The target is bacterial arsenate reductase.

Target sequence: MAVTLWHNPRCSKSRQTLALLQDRGIAVTVRDYQKQPPSMIELQDVLRKLGQPASTLLRWKDSDLPKNASENDILAALAANPKLIERPAVITDTAARIGRPPEAVLEIV

Starting minibinder sequence: SNYSEKEMEEIAREIFKLYIQNIGDPKKFAQAALEVVLKKKIVLEELDKIMAMVAKMTKQQGIPGGEEEADDIHEMMLIELEKQNQ

Co-folded model of the target and the binder:
Amino acid sequence: MAVTLWHNPRCSKSRQTLALLQDRGIAVTVRDYQKQPPSMIELQDVLRKLGQPASTLLRWKDSDLPKNASENDILAALAANPKLIERPAVITDTAARIGRPPEAVLEIV
Amino acid sequence: SNYSEKEMEEIAREIFKLYIQNIGDPKKFAQAALEVVLKKKIVLEELDKIMAMVAKMTKQQGIPGGEEEADDIHEMMLIELEKQNQ
Repeated sequence: MAVTLWHNPRCSKSRQTLALLQDRGIAVTVRDYQKQPPSMIELQDVLRKLGQPASTLLRWKDSDLPKNASENDILAALAANPKLIERPAVITDTAARIGRPPEAVLEIV
Repeated sequence: SNYSEKEMEEIAREIFKLYIQNIGDPKKFAQAALEVVLKKKIVLEELDKIMAMVAKMTKQQGIPGGEEEADDIHEMMLIELEKQNQ
């Protein structure tokens, strides 16, 4: 099972999530998603694996989007500006979780 | 580490006071907090512990969104430190 972390090293929750996975002996591919932005296809894949609305992946306080923005509007915003992506995200072959709290990612690994 | 747990708690209280003094101006808070970090030569591991204490203090005081605000300010301080090292 491949485990990928969309990581922001300046975010304490992201560092805590990485440490938690490493402490459990899980091999993690670390992606600095702000330097290597996810494609539209990758974002759609993560949203499908989250099984929740795109609003779950959006950092609302950094966004200009209205609360009633469509799924497509949110997706387009995330693709255009990776700083709007909530971190950390842990992605496996079949599932994804946001590490807020960090322990939530243990549900899928 | 240069600081004991008690000393880090005292530093966290100092930073929390700066947070209260600068409510509504996160850049001013981040800059003031960064000045404390630099003056006291706080290393990354100590800063993580101190800012976790600050976040906890916001929760204890019932400040809505304070934990996430403390996390965001922590990131802003790290960005500023990276700029100063360039």

All structures and binding outcomes are predictions from modeled complexes of target and binder, not measurements.

## Mutant 1: K41R, Q84L

The edits K41R and Q84L leave predicted affinity about level with that of the starting design, the initial baseline. Binder position 41 lies in a loop and position 84 in helix 4, and neither engages the target consistently before or after the edits. This distance from the interface chemistry probably explains the lack of effect. Neither edit is kept.

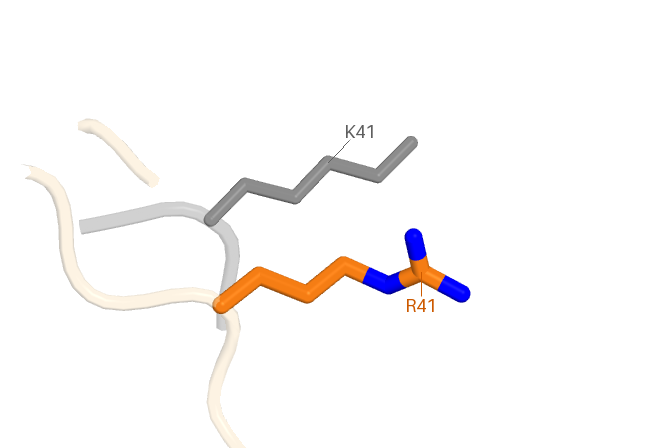
Binder edit K41R, with the old side chain gray and the new one orange; target residues, blue in close-ups, are too distant to appear here. Throughout, dashed lines are the polar contacts of just the one model drawn; the discussion ignores those that don't recur across predictions.

## Mutant 2: A55G, Q84L

With A55G and Q84L, the design is about as likely to bind as the baseline, by the model. Binder Ala55, in helix 3, has no lasting contact with the target, nor does the glycine that replaces it, and position 84 is again uninvolved. Glycine generally destabilizes helices, but no net cost is apparent for this pair. The baseline is unchanged.

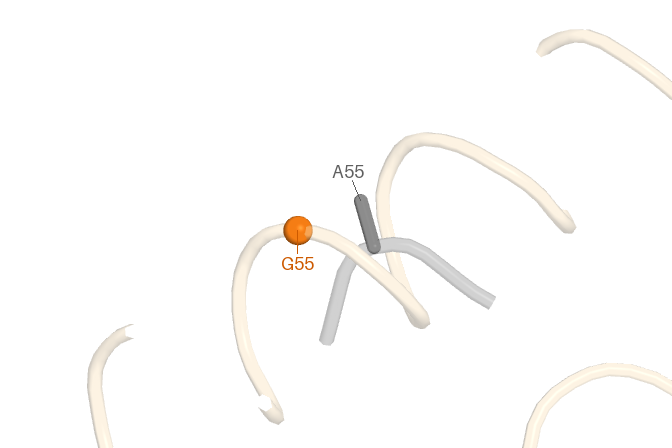
Binder edit A55G, with no target residue near enough to show.

## Mutant 3: D71Y, L78E

The combination of D71Y and L78E is computed to be highly unfavorable. In the baseline, both positions face the target from helix 4: binder Asp71 forms a salt bridge with target Lys13, and binder Leu78 rests against target Arg10. The mutant cannot be placed reliably, so its contacts are unknown. Tyrosine removes the charge needed for the bridge, while glutamate offers less nonpolar surface than leucine. Either could be responsible, and both edits are dropped.

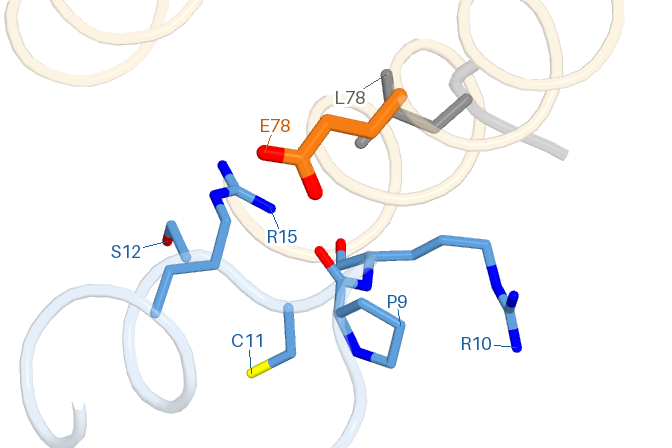
Binder edit L78E, superimposed on the baseline pose, with target Pro9, Arg10, Cys11, Ser12 and Arg15.

## Mutant 4: D71E, E82D, Q84L

The mutant carrying D71E, E82D and Q84L is superior to the baseline by the score. Binder Glu71 retains the salt bridge to target Lys13 and also pairs with target Arg100, plausibly because its extra methylene extends the reach of the carboxylate. The shortened binder Asp82 still pairs with target Arg10, and binder Leu84 remains off the interface. Elsewhere, binder Glu68 comes to lie against target Lys61.

The new bridge is an attractive explanation, although D71E is not tested alone. All three edits enter the baseline.

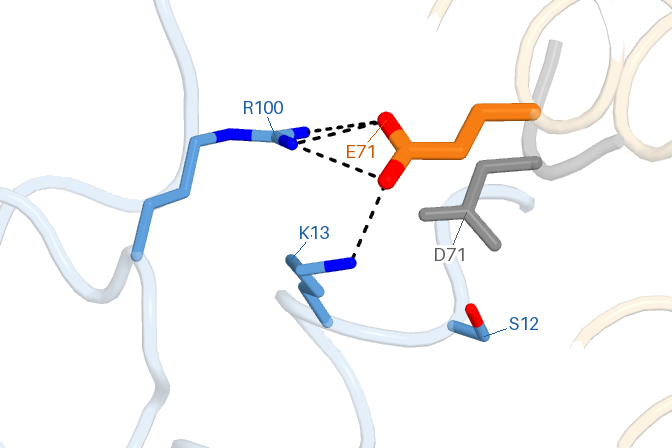
Binder edit D71E beside target Ser12, Lys13 and Arg100.

## Mutant 5: D72K, L78Y

On introducing D72K and L78Y, predicted affinity falls sharply. Binder Asp72, in helix 4, bridges to target Arg59 and Lys61 in the baseline, despite lying near the acidic target Asp62. A lysine might suit that acid, but it would confront the basic partners with a like charge. Tyrosine also puts a larger ring where binder Leu78 meets target Arg10. No dependable binding mode emerges, so repulsion and crowding remain inferences. The baseline is retained.

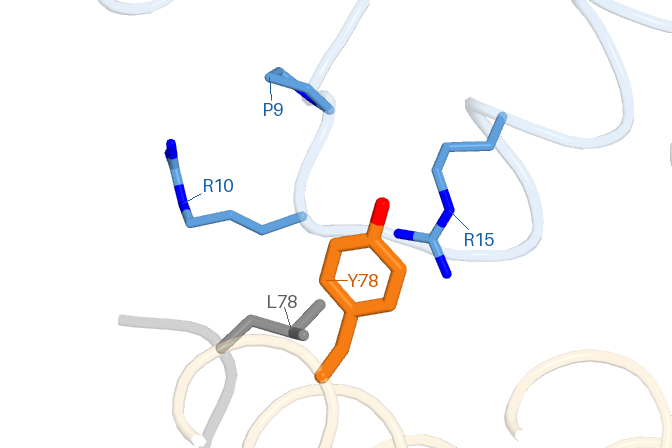
Binder edit L78Y with target Pro9, Arg10 and Arg15.

## Mutant 6: L44W, D48L

Together, L44W and D48L make the design much less likely to bind, by the model. Both sites are in helix 3, where binder Leu44 grazes target Arg15 and binder Asp48 forms a salt bridge with it. The mutant's orientation on the target is uncertain. Leucine cannot replace the ionic interaction, and tryptophan may be too bulky for this edge of the interface, but their effects cannot be separated. Neither edit is carried forward.

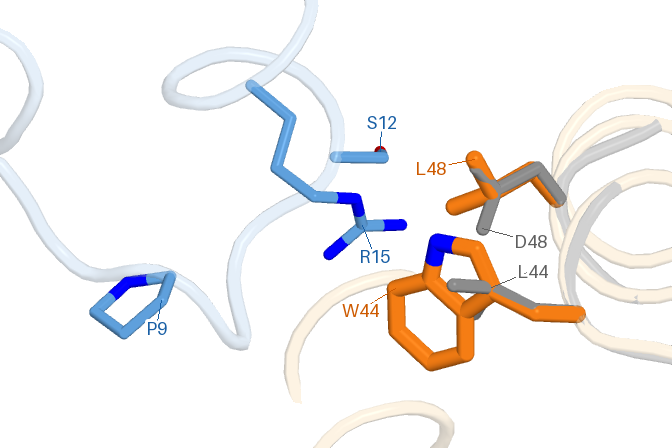
Binder edits D48L and L44W, overlaid on the baseline pose, near target Pro9, Ser12 and Arg15.

## Mutant 7: E71D, I79E

The pair E71D and I79E is inferior by the score. In the baseline, binder Glu71 pairs with target Lys13 and Arg100, and binder Ile79, in helix 4, lies against target Arg10. The mutant yields no trustworthy arrangement for comparison. Returning to aspartate probably forfeits the reach to target Arg100. However, the starting design docks with aspartate at this position, which suggests that losing the nonpolar isoleucine also matters. The baseline stands.

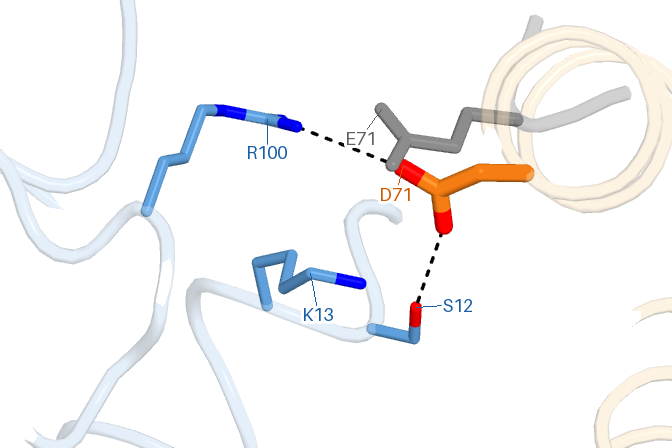
Binder edit E71D with target Ser12, Lys13 and Arg100.

## Mutant 8: E71Q, D72E

With E71Q and D72E, predicted affinity falls by a large margin. Glutamine resembles binder Glu71 in size but lacks the charge that pairs with target Lys13 and Arg100. Glutamate preserves the charge of binder Asp72 but may carry it out of register with target Arg59 and Lys61. The model does not settle on a binding geometry, leaving both explanations open. These chemically modest edits are not retained.

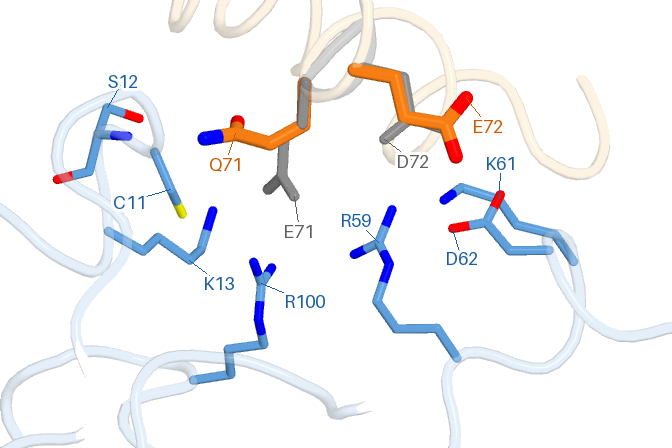
Binder edits D72E and E71Q, placed on the baseline pose, with target residues including Lys13, Arg59, Lys61, Asp62 and Arg100.

## Mutant 9: H74R, D82I

Combining H74R with D82I is computed to be strongly unfavorable. Binder His74, in helix 4, makes only glancing contact with target Ser12 and Arg15, whereas binder Asp82 forms a salt bridge with target Arg10. The edits thus add a positive charge near one target arginine and remove a negative charge from another. Poorer charge complementarity is a likely cause, although the mutant complex is too uncertain to show it. Both edits are discarded.

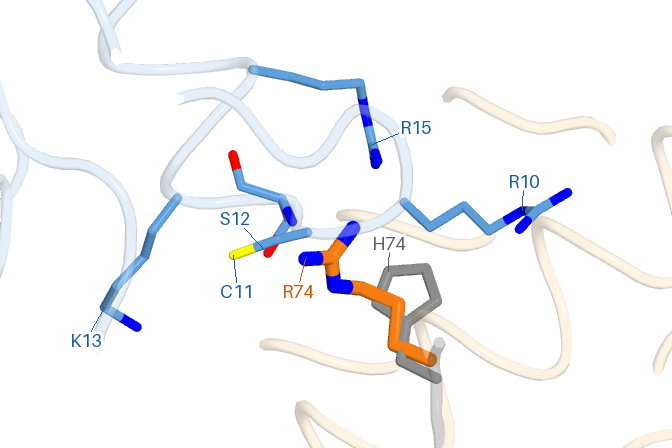
Binder edit H74R, superimposed on the baseline pose, with target Arg10, Cys11, Ser12, Lys13 and Arg15.

## Mutant 10: H74E, L78W

A design bearing H74E and L78W is less likely to bind than the baseline, by the model. Binder Glu74 replaces the light contacts of histidine with a salt bridge to target Arg15, and binder Leu44 settles against the same arginine. Binder Trp78 lies against target Arg10, as leucine did. However, binder Ile79 loses its contact with that residue, and binder Glu68 loses its contact with target Lys61.

The bulky indole may disturb the fit enough to outweigh the new bridge, though this pair alone cannot establish that. The baseline stays as it is.

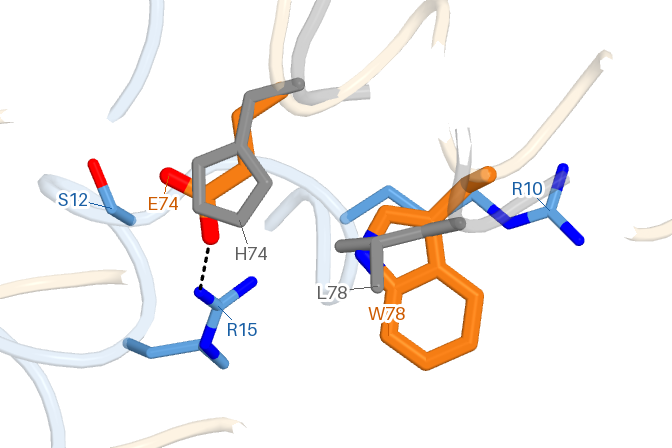
Binder edits H74E and L78W facing target Arg10, Ser12 and Arg15.

## Mutant 11: E68R, M76L

When E68R and M76L are introduced, predicted affinity rises. Both lie in helix 4. Binder Glu68 rests against target Lys61 in the baseline, whereas the new arginine forms a salt bridge with target Glu86. It also approaches target Arg59 and Arg100, so the bridge may be offsetting some repulsion. Binder position 76 has no persistent target contact as either methionine or leucine, but an effect within the binder cannot be excluded. Both edits pass into the baseline.

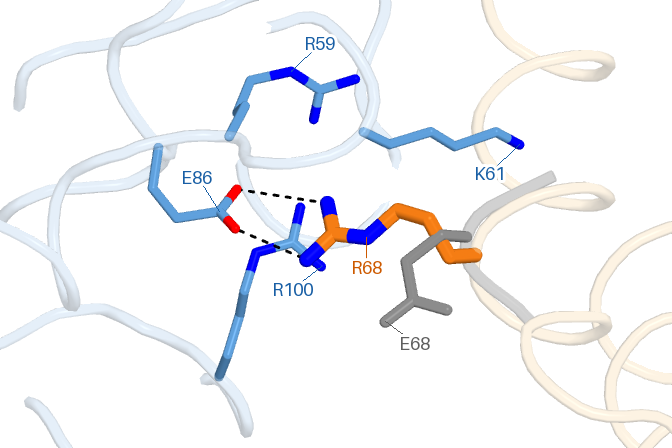
Binder edit E68R among target Arg59, Lys61, Glu86 and Arg100.

## Mutant 12: D72Q, I79A

The edits D72Q and I79A give a design that is far inferior by the score. A neutral amide cannot reproduce the salt bridges from binder Asp72 to target Arg59 and Lys61, and alanine supplies little of the surface that binder Ile79 presents to target Arg10. Any relief of repulsion from target Asp62 appears insufficient to compensate. This reading rests on the baseline contacts, because the mutant has no well-defined placement. Neither edit is kept.

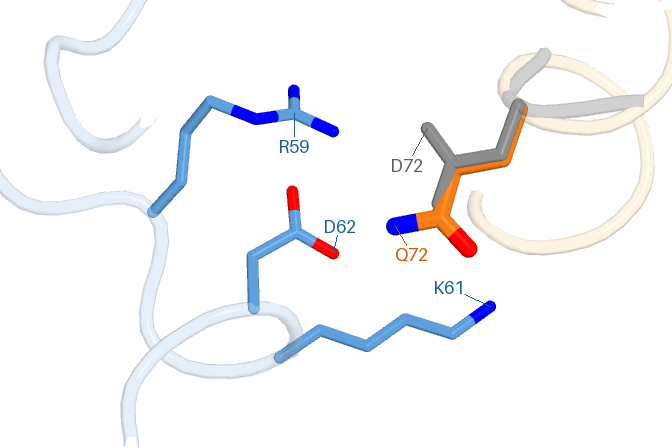
Binder edit D72Q, overlaid on the baseline pose, with target Arg59, Lys61 and Asp62.

## Mutant 13: H74E, D82E

Pairing H74E with D82E is computed to be highly favorable. Binder Glu74 again forms a salt bridge with target Arg15, where histidine only brushes target Ser12 and Arg15. D82E restores the starting residue and maintains the bridge to target Arg10.

The added acid is the most evident explanation, and it supports the suspicion that tryptophan is the liability in mutant 10. Still, the baselines differ and the longer side chain at binder position 82 may contribute, so the gain belongs to the pair. This mutant becomes the baseline.

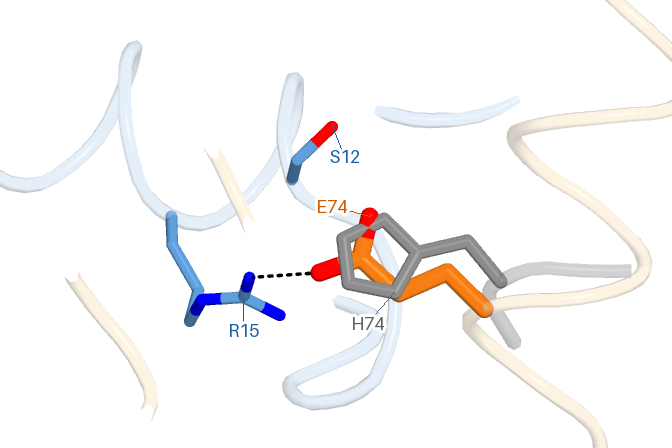
Binder edit H74E next to target Ser12 and Arg15.

## Mutant 14: E75R, L78I

Following E75R and L78I, predicted affinity falls steeply. Binder Glu75, in helix 4, hydrogen-bonds to target Asn8, lies against target Arg10 and forms a salt bridge with target Arg87. Arginine preserves only the packing and brings its positive charge close to target Arg59 and Arg87. Binder Ile78 still meets target Arg10, so the charge reversal is the more probable cause, although it is not isolated. The edits are dropped.

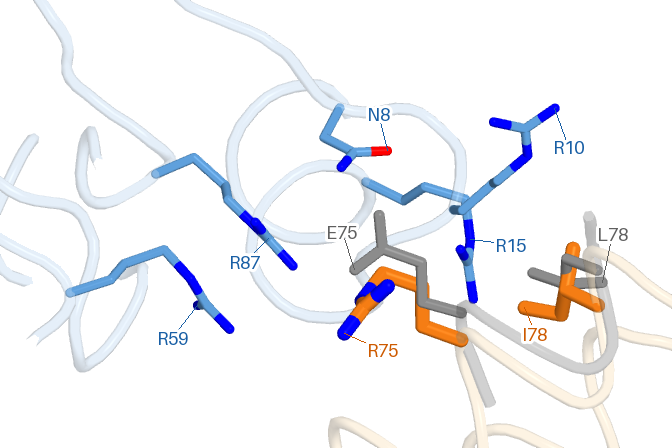
Binder edits E75R and L78I with target Asn8, Arg10, Arg15, Arg59 and Arg87.

## Mutant 15: E67R, R68H, I79L

By the model, E67R, R68H and I79L together leave the design far less likely to bind. Binder His68 makes no sustained target contact, so the bridge to target Glu86 is lost. Binder position 67, in helix 4, stays out of contact, although reversing its charge could weaken long-range attraction to this basic surface. Binder Leu79 keeps the packing against target Arg10, and binder Asp48 gains contact with target Ser12. The lost bridge may contribute, but the contacts do not clearly account for so large a decline. The baseline is unchanged.

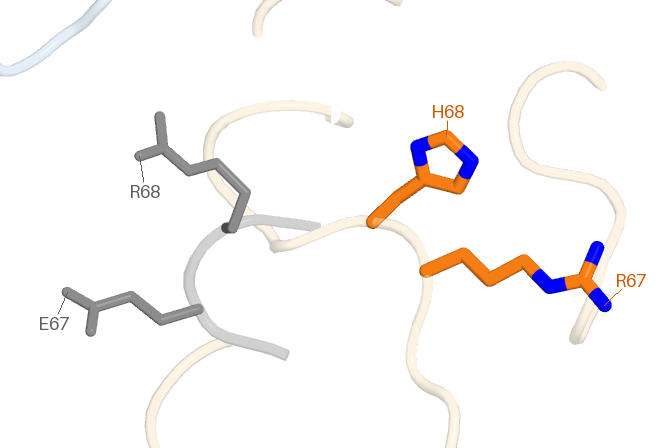
Binder edits R68H and E67R, with the baseline binder superimposed on the mutant pose and no target residue near enough to draw.

## Mutant 16: R68Q, I79V, E82L

The mutant with R68Q, I79V and E82L is markedly inferior by the score. Binder Gln68 gives up the salt bridge to target Glu86 and merely skims target Arg59 and Lys61. Binder Val79 and Leu82 make only marginal contact with target Arg10, in place of close packing and a salt bridge, respectively. The large decline plausibly reflects these losses combined, and none of the edits is retained.

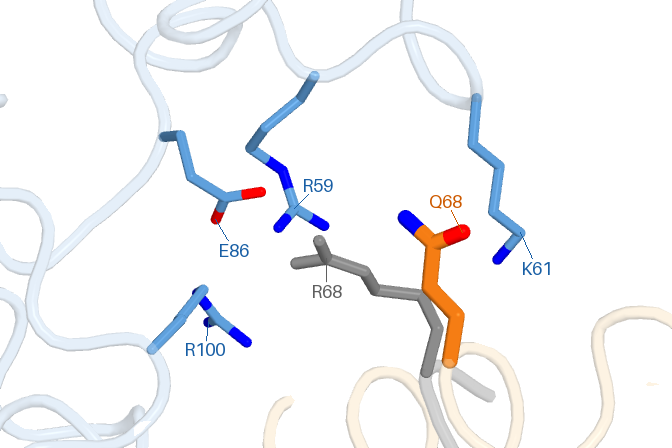
Binder edit R68Q with target Arg59, Lys61, Glu86 and Arg100.

## Final design and target preferences

Mutant 13 is the best design overall, with a predicted affinity far above that of the start and a confidently modeled interface. It carries E68R, D71E, H74E, M76L and Q84L, while binder position 82 has returned to its original glutamate.

Final minibinder sequence: SNYSEKEMEEIAREIFKLYIQNIGDPKKFAQAALEVVLKKKIVLEELDKIMAMVAKMTKQQGIPGGEREAEDIEELMLIELEKLNQ

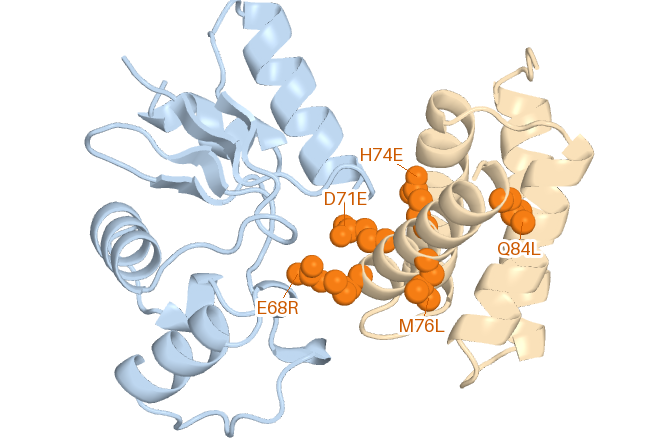
The complete final complex, with the target pale blue, the binder pale orange and side chains that differ from the start as orange spheres.

The predictions favor an acidic face on binder helix 4, matched to a target site rich in arginine and lysine. Binder Glu71 pairs with target Lys13 and Arg100, binder Asp72 with target Arg59 and Lys61, and binder Glu75 with target Arg87 and Asn8. Target Arg15 is engaged by binder Glu74 together with binder Asp48 and Leu44 from helix 3. Target Arg10 is likewise met by both charge and nonpolar surface, from binder Glu82 and the medium-sized aliphatic binder residues Leu78 and Ile79. The exception to the acidic pattern is binder position 68, where the favored design has an arginine that reaches target Glu86.

Because every mutant combines edits, preferences at single positions remain inferences. On that basis, the predictions disfavor positive charge at binder positions 72, 74 and 75, neutral replacements for the acids at 48, 71, 72 and 82, and loss of the arginine at 68. They also disfavor aromatic rings at 78, smaller side chains at 79 and acids at either of those packing positions. Length appears to matter alongside charge, with the favored designs placing glutamate at binder position 71 and the shorter aspartate at 72.